# A nanobody against a protein adenylyltransferase

The target, a protein adenylyltransferase or one domain of it: MKKQQIKTGWPKGNIVITKEEILKTLAKDKPELQKQFKVSKIALFGSYARGDQQAGSDVDILVEVDPSIGLDFVTLAERIERLLGVSVDLVSSRAVKPRAMKFIQPELIYV

The starting nanobody, numbered sequentially along its chain: QVQLVESGGGLVQPGRSLRLSCAASGYPLSESRTAWYRQAPGKQRELVASIMAVGVIHYADSVKGRFTISRDNGKNTVYLQMNSLKPEDTAVYYCNVSGKNYWGQGTQVTVSS

Here is the predicted structure of the unmutated complex.
Amino acid sequence: MKKQQIKTGWPKGNIVITKEEILKTLAKDKPELQKQFKVSKIALFGSYARGDQQAGSDVDILVEVDPSIGLDFVTLAERIERLLGVSVDLVSSRAVKPRAMKFIQPELIYV
Amino acid sequence: QVQLVESGGGLVQPGRSLRLSCAASGYPLSESRTAWYRQAPGKQRELVASIMAVGVIHYADSVKGRFTISRDNGKNTVYLQMNSLKPEDTAVYYCNVSGKNYWGQGTQVTVSS
């Protein structure tokens, strides 16, 4: 009978959630995010969208939200972070300058 | 404080089944992503299956249709039902809780004729 491991702690950064897990999870919760936070669009970008993420990389999420969201934007970011179980960098589409959007646009993956 | 207790590995013939269990204490699995990874000798560790806090499930292509991940919140346990086992499934299987980055010791699964 094998002894159970009482405690393990592999080095942080040894876990990389997959693009597929992120997209499926966001898609499942999207109706609730739309209802609670008035999110109209949600997309993955950055290293996870490109497939070159490293352990510890933030998950970059772009959202289109009603301008009235205000401080609830912080609450939305916290909700998505809890949903995925990893660090999230949440960006409103309205906050992205047109020049920066040109570089982000090709890698966006909408759910 | 958080402990992961893995069980259910063994030696079986091809085509048979095994059920792995990952029982957690000190942390509710319903609030985190729980995953099974495996590592064969000389190979990198690979994701086998995962279940998210909200219940979304993912499988590696190599195990789709043969393996089933499930969670029993009342027992704070995640299972991996492995059917139609193949020699290629031979590996050490690890349970992982992402939110706390905890791992079990691993359990050996050997599929050999």

Every structure and outcome here is a prediction, with no affinity measurement behind it.

## S50E + V56I + N96L + Y102R

In the nanobody's CDR2, Ser50 hydrogen-bonds to the target's Glu21, and Val56 rests against target Lys24 and Lys28. In CDR3, Asn96 grazes target Ile15, while Tyr102 has no consistent partner.

The mutant ranks worse than the starting design, which remains the reference. No reliable binding pose emerges. A glutamate facing Glu21 would plausibly repel it, but its effect cannot be separated from the other substitutions.

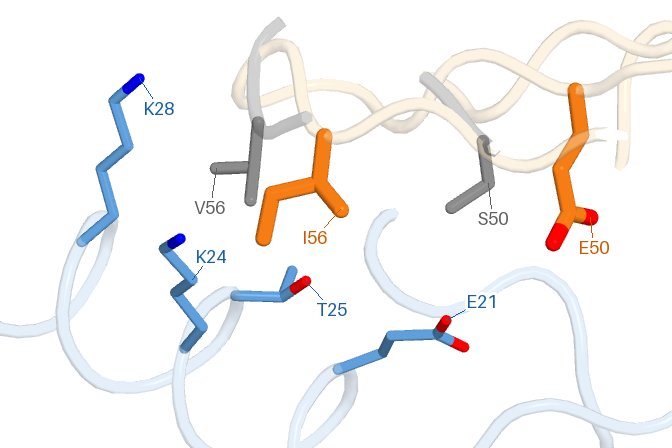
V56I and S50E near target Glu21, Lys24, Thr25 and Lys28, with old side chains in gray, new ones in orange and target residues in blue. Only one of the repeated predictions is pictured each time, with dashes for its possible hydrogen bonds; some don't hold up in repeat predictions, and the text doesn't count them.

## G99T

Gly99, in CDR3, only brushes the target's Gly85. With threonine there, the nanobody is predicted to bind more tightly, and this mutant becomes the reference.

The pose shifts, and Thr99 lightly touches target Arg82. So faint a contact hardly explains the gain; replacing a flexible glycine may help by restricting the loop.

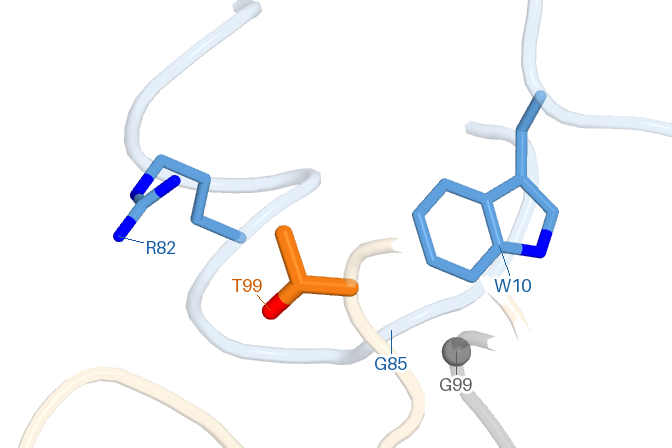
G99T with target Trp10, Arg82 and Gly85.

## S98N

The neighboring Ser98 also makes a glancing contact with target Gly85. Asparagine leaves the ranking essentially unchanged and is not kept.

Asn98 finds no lasting partner. As the pose moves, the nanobody's Arg33 picks up packing on target Ile17 while its Met52 loses target Thr25, changes that may offset each other.

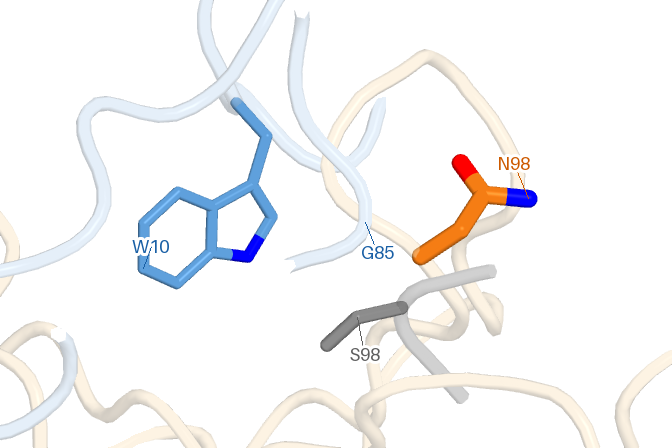
S98N with target Trp10 and Gly85.

## M52I + S98Q + T99R + N101D

Met52 of CDR2 packs against target Thr25. In CDR3, Ser98 and Thr99 skim target Gly85 and Arg82, respectively, and Asn101 makes no regular contact.

This combination is far inferior by the score and is dropped. The model cannot place it with confidence. Arginine at 99 would bring a positive charge near target Arg82, and isoleucine branches closer to the backbone than methionine does, but neither is isolated as the cause.

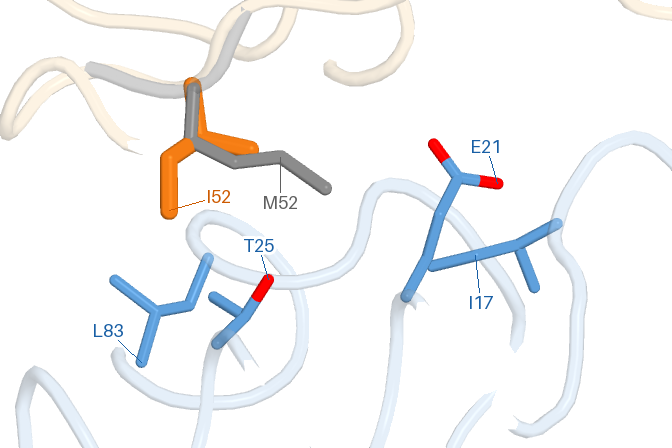
M52I overlaid on the reference pose, with target Ile17, Glu21, Thr25 and Leu83.

## Y27R + S50N + K100V + N101Q

Of these nanobody residues, only Ser50 engages the target consistently, through its hydrogen bond to Glu21. Tyr27 lies in CDR1, and Lys100 and Asn101 in CDR3.

The mutant ranks far worse, so the reference stands. There is no dependable pose to inspect. Asparagine may be too large for position 50, though residues that miss the target can still matter by shaping their loops.

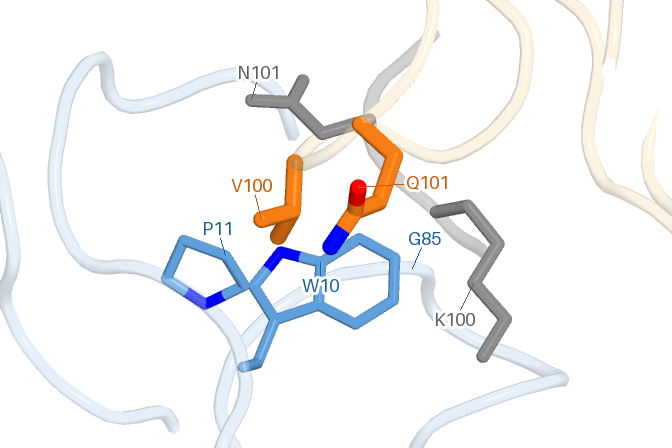
N101Q and K100V overlaid on the reference pose, with target Trp10, Pro11 and Gly85.

## S50F + M52F + S98P + T99I

Here the CDR2 residues that meet target Glu21 and Thr25 both become phenylalanine, while the CDR3 residues that graze target Gly85 and Arg82 become proline and isoleucine.

Predicted binding is much weaker, and the set is discarded. No convincing complex forms. The aromatic rings may crowd the target helix, and proline may distort CDR3; the result does not distinguish these possibilities.

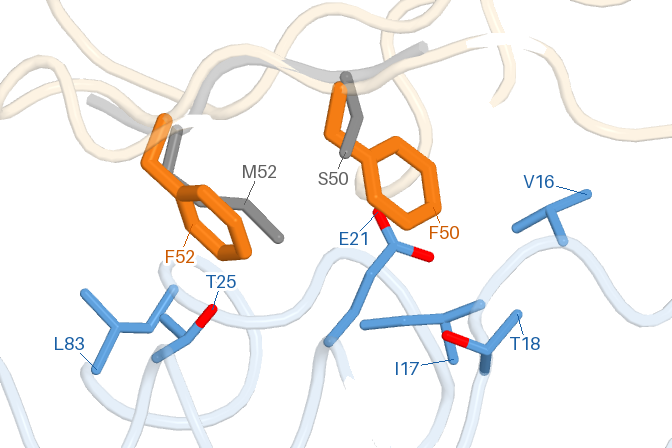
M52F and S50F overlaid on the reference pose, with target Val16, Ile17, Thr18, Glu21, Thr25 and Leu83.

## A53G

Ala53 sits in CDR2 without a stable contact to the target. Removing its methyl group makes no appreciable difference to the ranking, and alanine stays. Gly53 is likewise out of contact, so the methyl appears to contribute little in this pose.

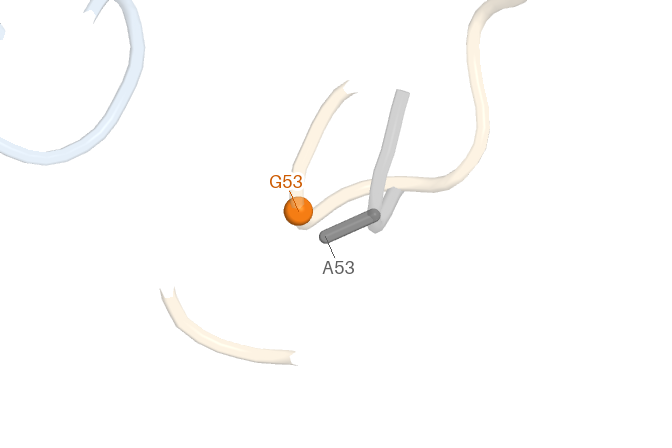
A53G, with no target residue near enough to draw.

## M52N

This time Met52, lying against target Thr25, is replaced on its own. The substitution is predicted to strengthen binding greatly, and the mutant takes over as the reference.

Asn52 hydrogen-bonds to Thr25, and the nanobody settles into a new pose. Its Arg33 now packs on target Ile17, its framework Leu47 on Val16, and its His58 on Thr18. A shorter, polar side chain probably suits the threonine hydroxyl and lets the surrounding surfaces come together, which would explain a benefit reaching well beyond one bond.

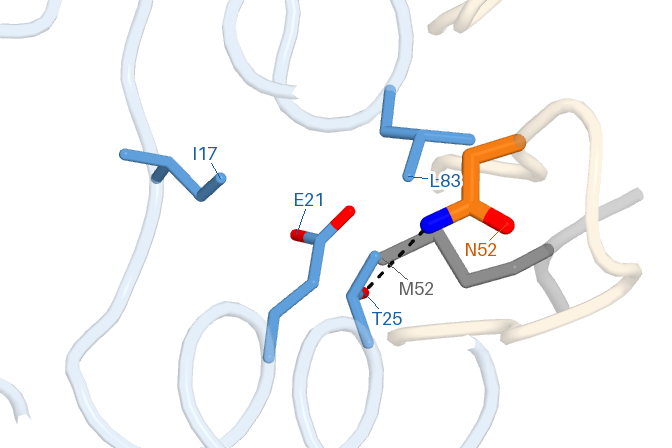
M52N with target Ile17, Glu21, Thr25 and Leu83.

## A53G on the Asn52 background

In the new pose, the nanobody's Ala53 just reaches target Leu83. The glycine mutant again ranks level with the reference and is not adopted. It keeps the same faint contact, suggesting that the methyl still adds little.

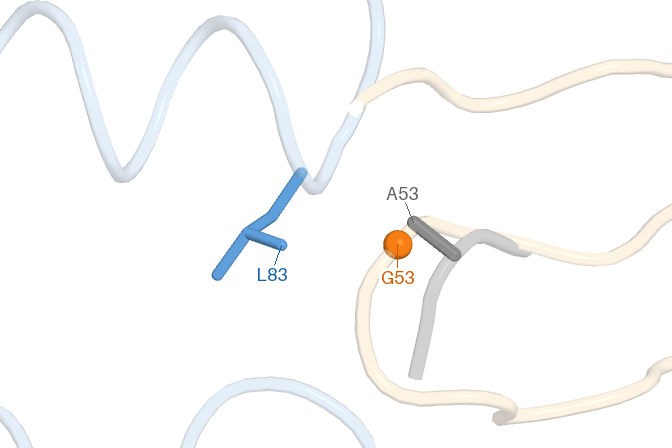
A53G beside target Leu83.

## E31N + R33D + H58N + Y102I

Arg33 of CDR1 forms a salt bridge with target Glu21, hydrogen-bonds to the Val16 backbone, and packs against Ile17 and Leu84. The nanobody's Glu31 grazes target Arg82, its His58 lies on target Thr18 and Glu21, and its Tyr102 has no steady partner.

The mutant is predicted to bind far more weakly and is set aside. Its placement is uncertain. Reversing the charge opposite Glu21 is the obvious suspect, although the accompanying substitutions may contribute.

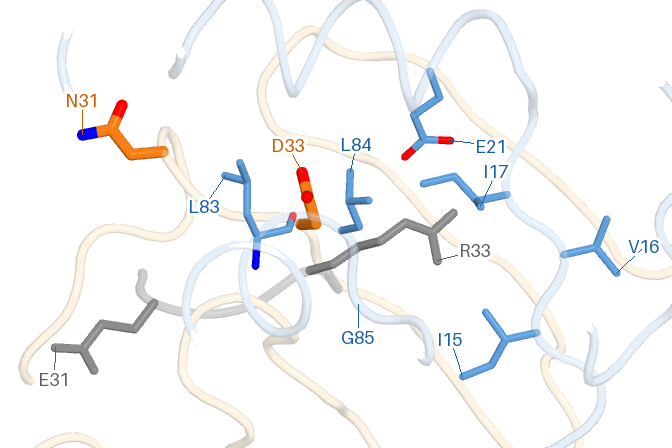
R33D and E31N with target Ile15, Val16, Ile17, Glu21, Leu83, Leu84 and Gly85.

## R33S

Serine alone now replaces the nanobody arginine that links target Glu21, Val16, Ile17 and Leu84. The ranking falls sharply, and Arg33 is retained.

Ser33 has only a backbone-to-backbone hydrogen bond with target Arg82. The pose shifts: framework Tyr37 loses both its hydrogen bond and its packing with target Val16, and the nanobody's Ser50 lets go of Glu21. New packing of nanobody Arg45, Val54 and Val56 on target Pro11, Thr25 and Glu21, respectively, does not compensate. Arginine's reach and charge seem to hold the wider interface in register.

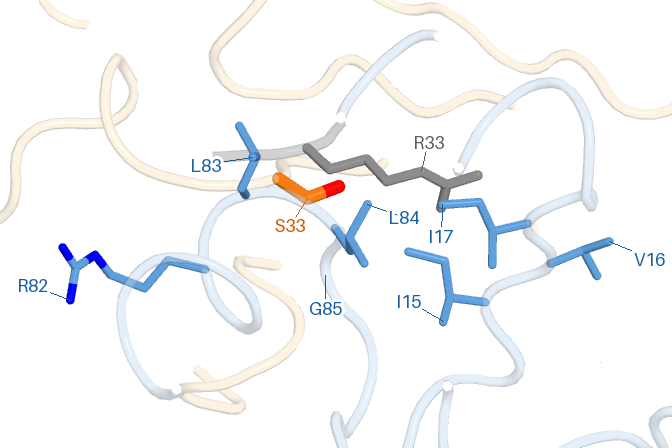
R33S with target Ile15, Val16, Ile17, Arg82, Leu83, Leu84 and Gly85.

## S50L

Leucine replaces the small CDR2 hydroxyl side chain that bonds to target Glu21. This mutant is inferior by the score, leaving the reference as it was.

Leu50 packs against Glu21 but cannot donate a side-chain hydrogen bond. The nanobody's His58 also loses target Thr18, and its Trp103 loses target Gly13. Hydrocarbon is a poor partner for a carboxylate, and the extra bulk may push the surfaces apart.

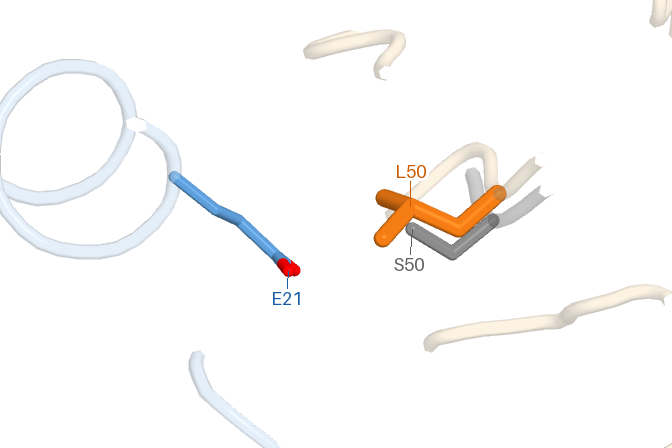
S50L beside target Glu21.

## E31D + H58P + S98G + T99V

The nanobody's Glu31 brushes target Arg82, and its His58 packs on target Thr18 and Glu21. In CDR3, Ser98 lies against target Ile15 and Gly85, while Thr99 packs on target Arg82 and hydrogen-bonds to its backbone.

Together the substitutions rank better, and all are carried into the new reference.

Val99 gives up that hydrogen bond and packs against target Glu81, Val86 and Ser87. Asp31 skims target Arg82 and Leu83, Pro58 keeps Glu21, and Gly98 barely reaches Gly85. Elsewhere, the nanobody's Arg33 gains a backbone-to-backbone bond with Arg82, and its Val54 and Val56 both meet Thr25. Valine may fit the neighborhood of Val86 better than threonine, but the credit belongs to the whole set.

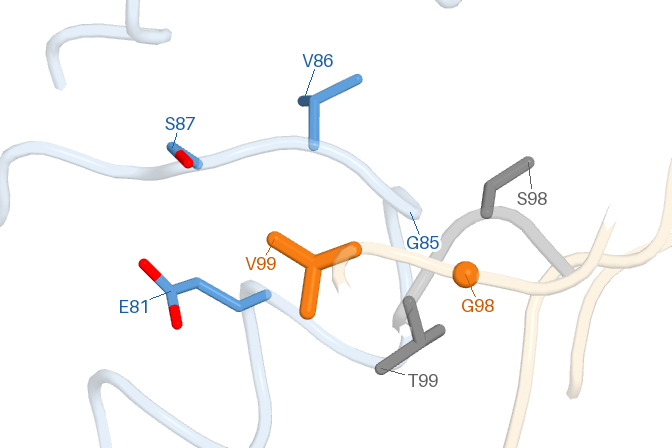
T99V and S98G with target Glu81, Gly85, Val86 and Ser87, the earlier nanobody overlaid on the mutant's pose.

## S50T

Threonine adds a methyl group to the nanobody serine that bonds to target Glu21. The change is predicted to weaken binding and is not kept.

Thr50 still makes the hydrogen bond, so the contacts do not account for the loss. Taken with the leucine mutant, this suggests that position 50 has little room for anything larger than serine.

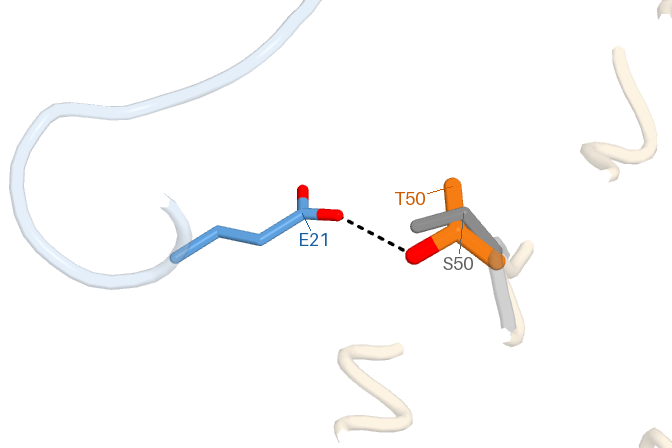
S50T beside target Glu21.

## V99I

Val99 of CDR3 packs against target Glu81, Val86 and Ser87. Isoleucine ranks about the same, so valine remains.

Ile99 keeps Glu81 and Val86 but trades Ser87 for Gly85, with which it also forms a backbone-to-backbone hydrogen bond. This site apparently accommodates either branched hydrophobic residue without rewarding the extra carbon.

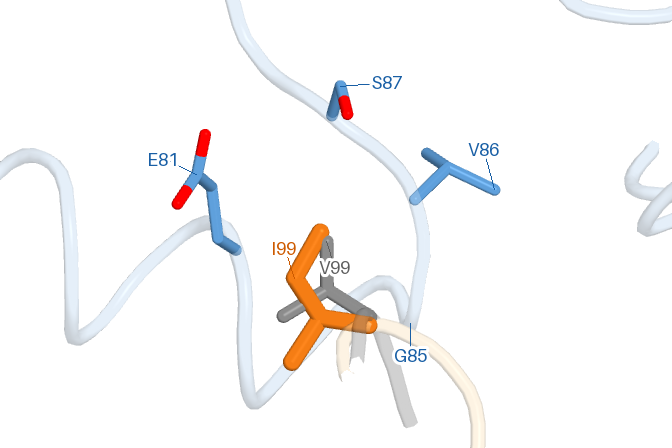
V99I with target Glu81, Gly85, Val86 and Ser87.

## S32Y

Ser32, in CDR1, is only marginally in touch with target Arg82. With tyrosine, predicted binding is about unchanged, and the reference keeps its serine.

Tyr32 does pack on Arg82, while the nanobody's Val99 gains target Gly85 and its Trp103 gains target Trp10. The added contacts bring no evident benefit, for reasons the structure does not reveal.

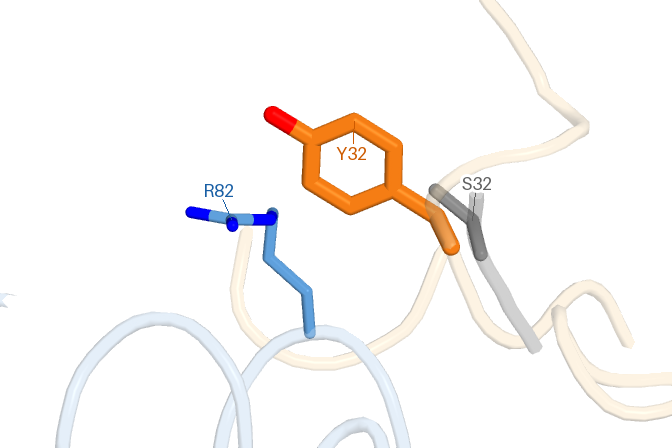
S32Y beside target Arg82.

## S50Y

Tyrosine keeps a hydroxyl at the CDR2 position that bonds to target Glu21, but carries it on a long aromatic side chain. The mutant ranks far worse and is dropped.

No trustworthy pose is found. The ring probably cannot fit where serine does, consistent with the milder penalties for threonine and leucine.

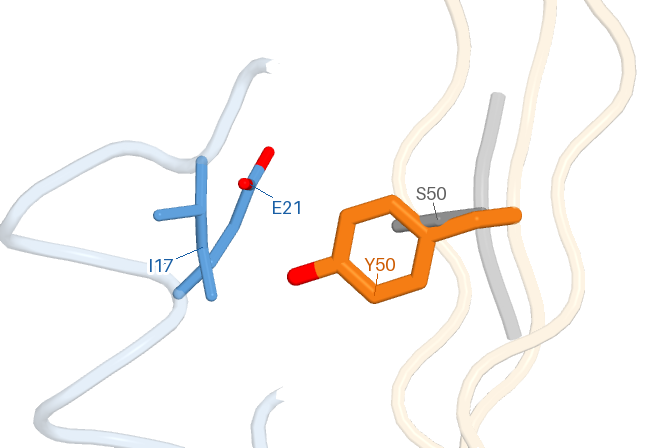
S50Y with target Ile17 and Glu21.

## R33I + V54E + N96S + N101Y

The nanobody's Arg33 ties target Glu21 and the Val16 loop to the stretch around Arg82, Leu84 and Gly85. Val54 of CDR2 packs on target Thr25, Lys28 and Asp29, with a backbone hydrogen bond to Lys28. In CDR3, Asn96 grazes target Ile15, and Asn101 skims Pro11, Gly13 and Ile15.

This mutant is far inferior by the score, and the reference holds. It has no well-defined pose. Losing Arg33 could be enough, judging by R33S, and glutamate at 54 may also be unwelcome near target Asp29.

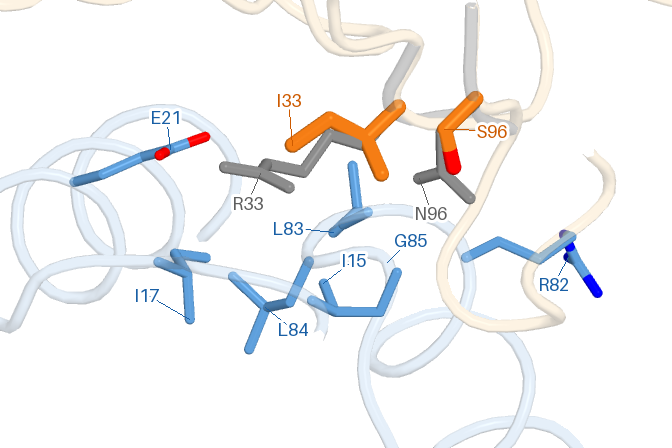
R33I and N96S overlaid on the reference pose, with target Ile15, Ile17, Glu21, Arg82, Leu83, Leu84 and Gly85.

## The resulting design

The best design overall: QVQLVESGGGLVQPGRSLRLSCAASGYPLSDSRTAWYRQAPGKQRELVASINAVGVIPYADSVKGRFTISRDNGKNTVYLQMNSLKPEDTAVYYCNVGVKNYWGQGTQVTVSS

It differs from the start by E31D + M52N + H58P + S98G + G99V, ranks far better, and has a confidently predicted interface.

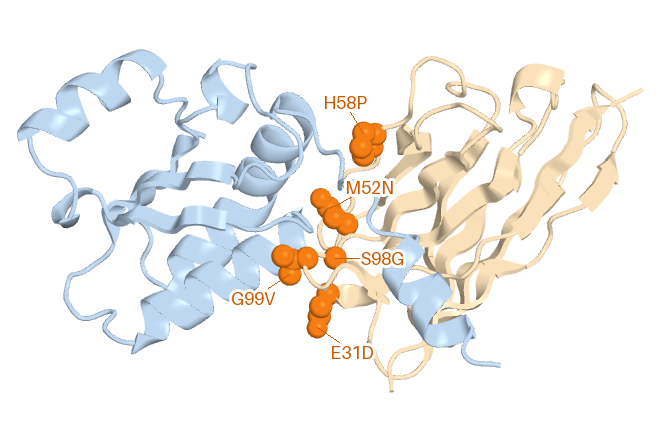
The final complex, with the target in pale blue, the nanobody in pale orange and the side chains that differ from the start as orange spheres.

## What this target wants

The predictions favor precise polar contacts to the target helix carrying Glu21 and Thr25. At nanobody position 33 they favor arginine, long enough to pair with Glu21, bond to the Val16 backbone and pack on Ile17 and Leu84. Position 50 does best with a small serine bonded to the same glutamate. At 52, asparagine bonded to Thr25 gives the largest single improvement.

Mostly nonpolar packing surrounds this core. Nanobody Val54, Val56 and Pro58 lie along the helix, and valine or isoleucine at 99 meets target Glu81 and Val86. In the framework, Tyr37 and Leu47 cover target Val16, Tyr37 also bonding to its backbone, and Trp103 rests on target Gly13. These framework contacts are modelled but not probed by substitution.

The predictions argue against removing Arg33 or enlarging Ser50, even to threonine. Acidic residues facing Glu21 also look unfavorable, though they appear only in combinations. Glycine at 53 and tyrosine at 32 are tolerated without gain, the latter showing that more contact alone need not improve predicted binding.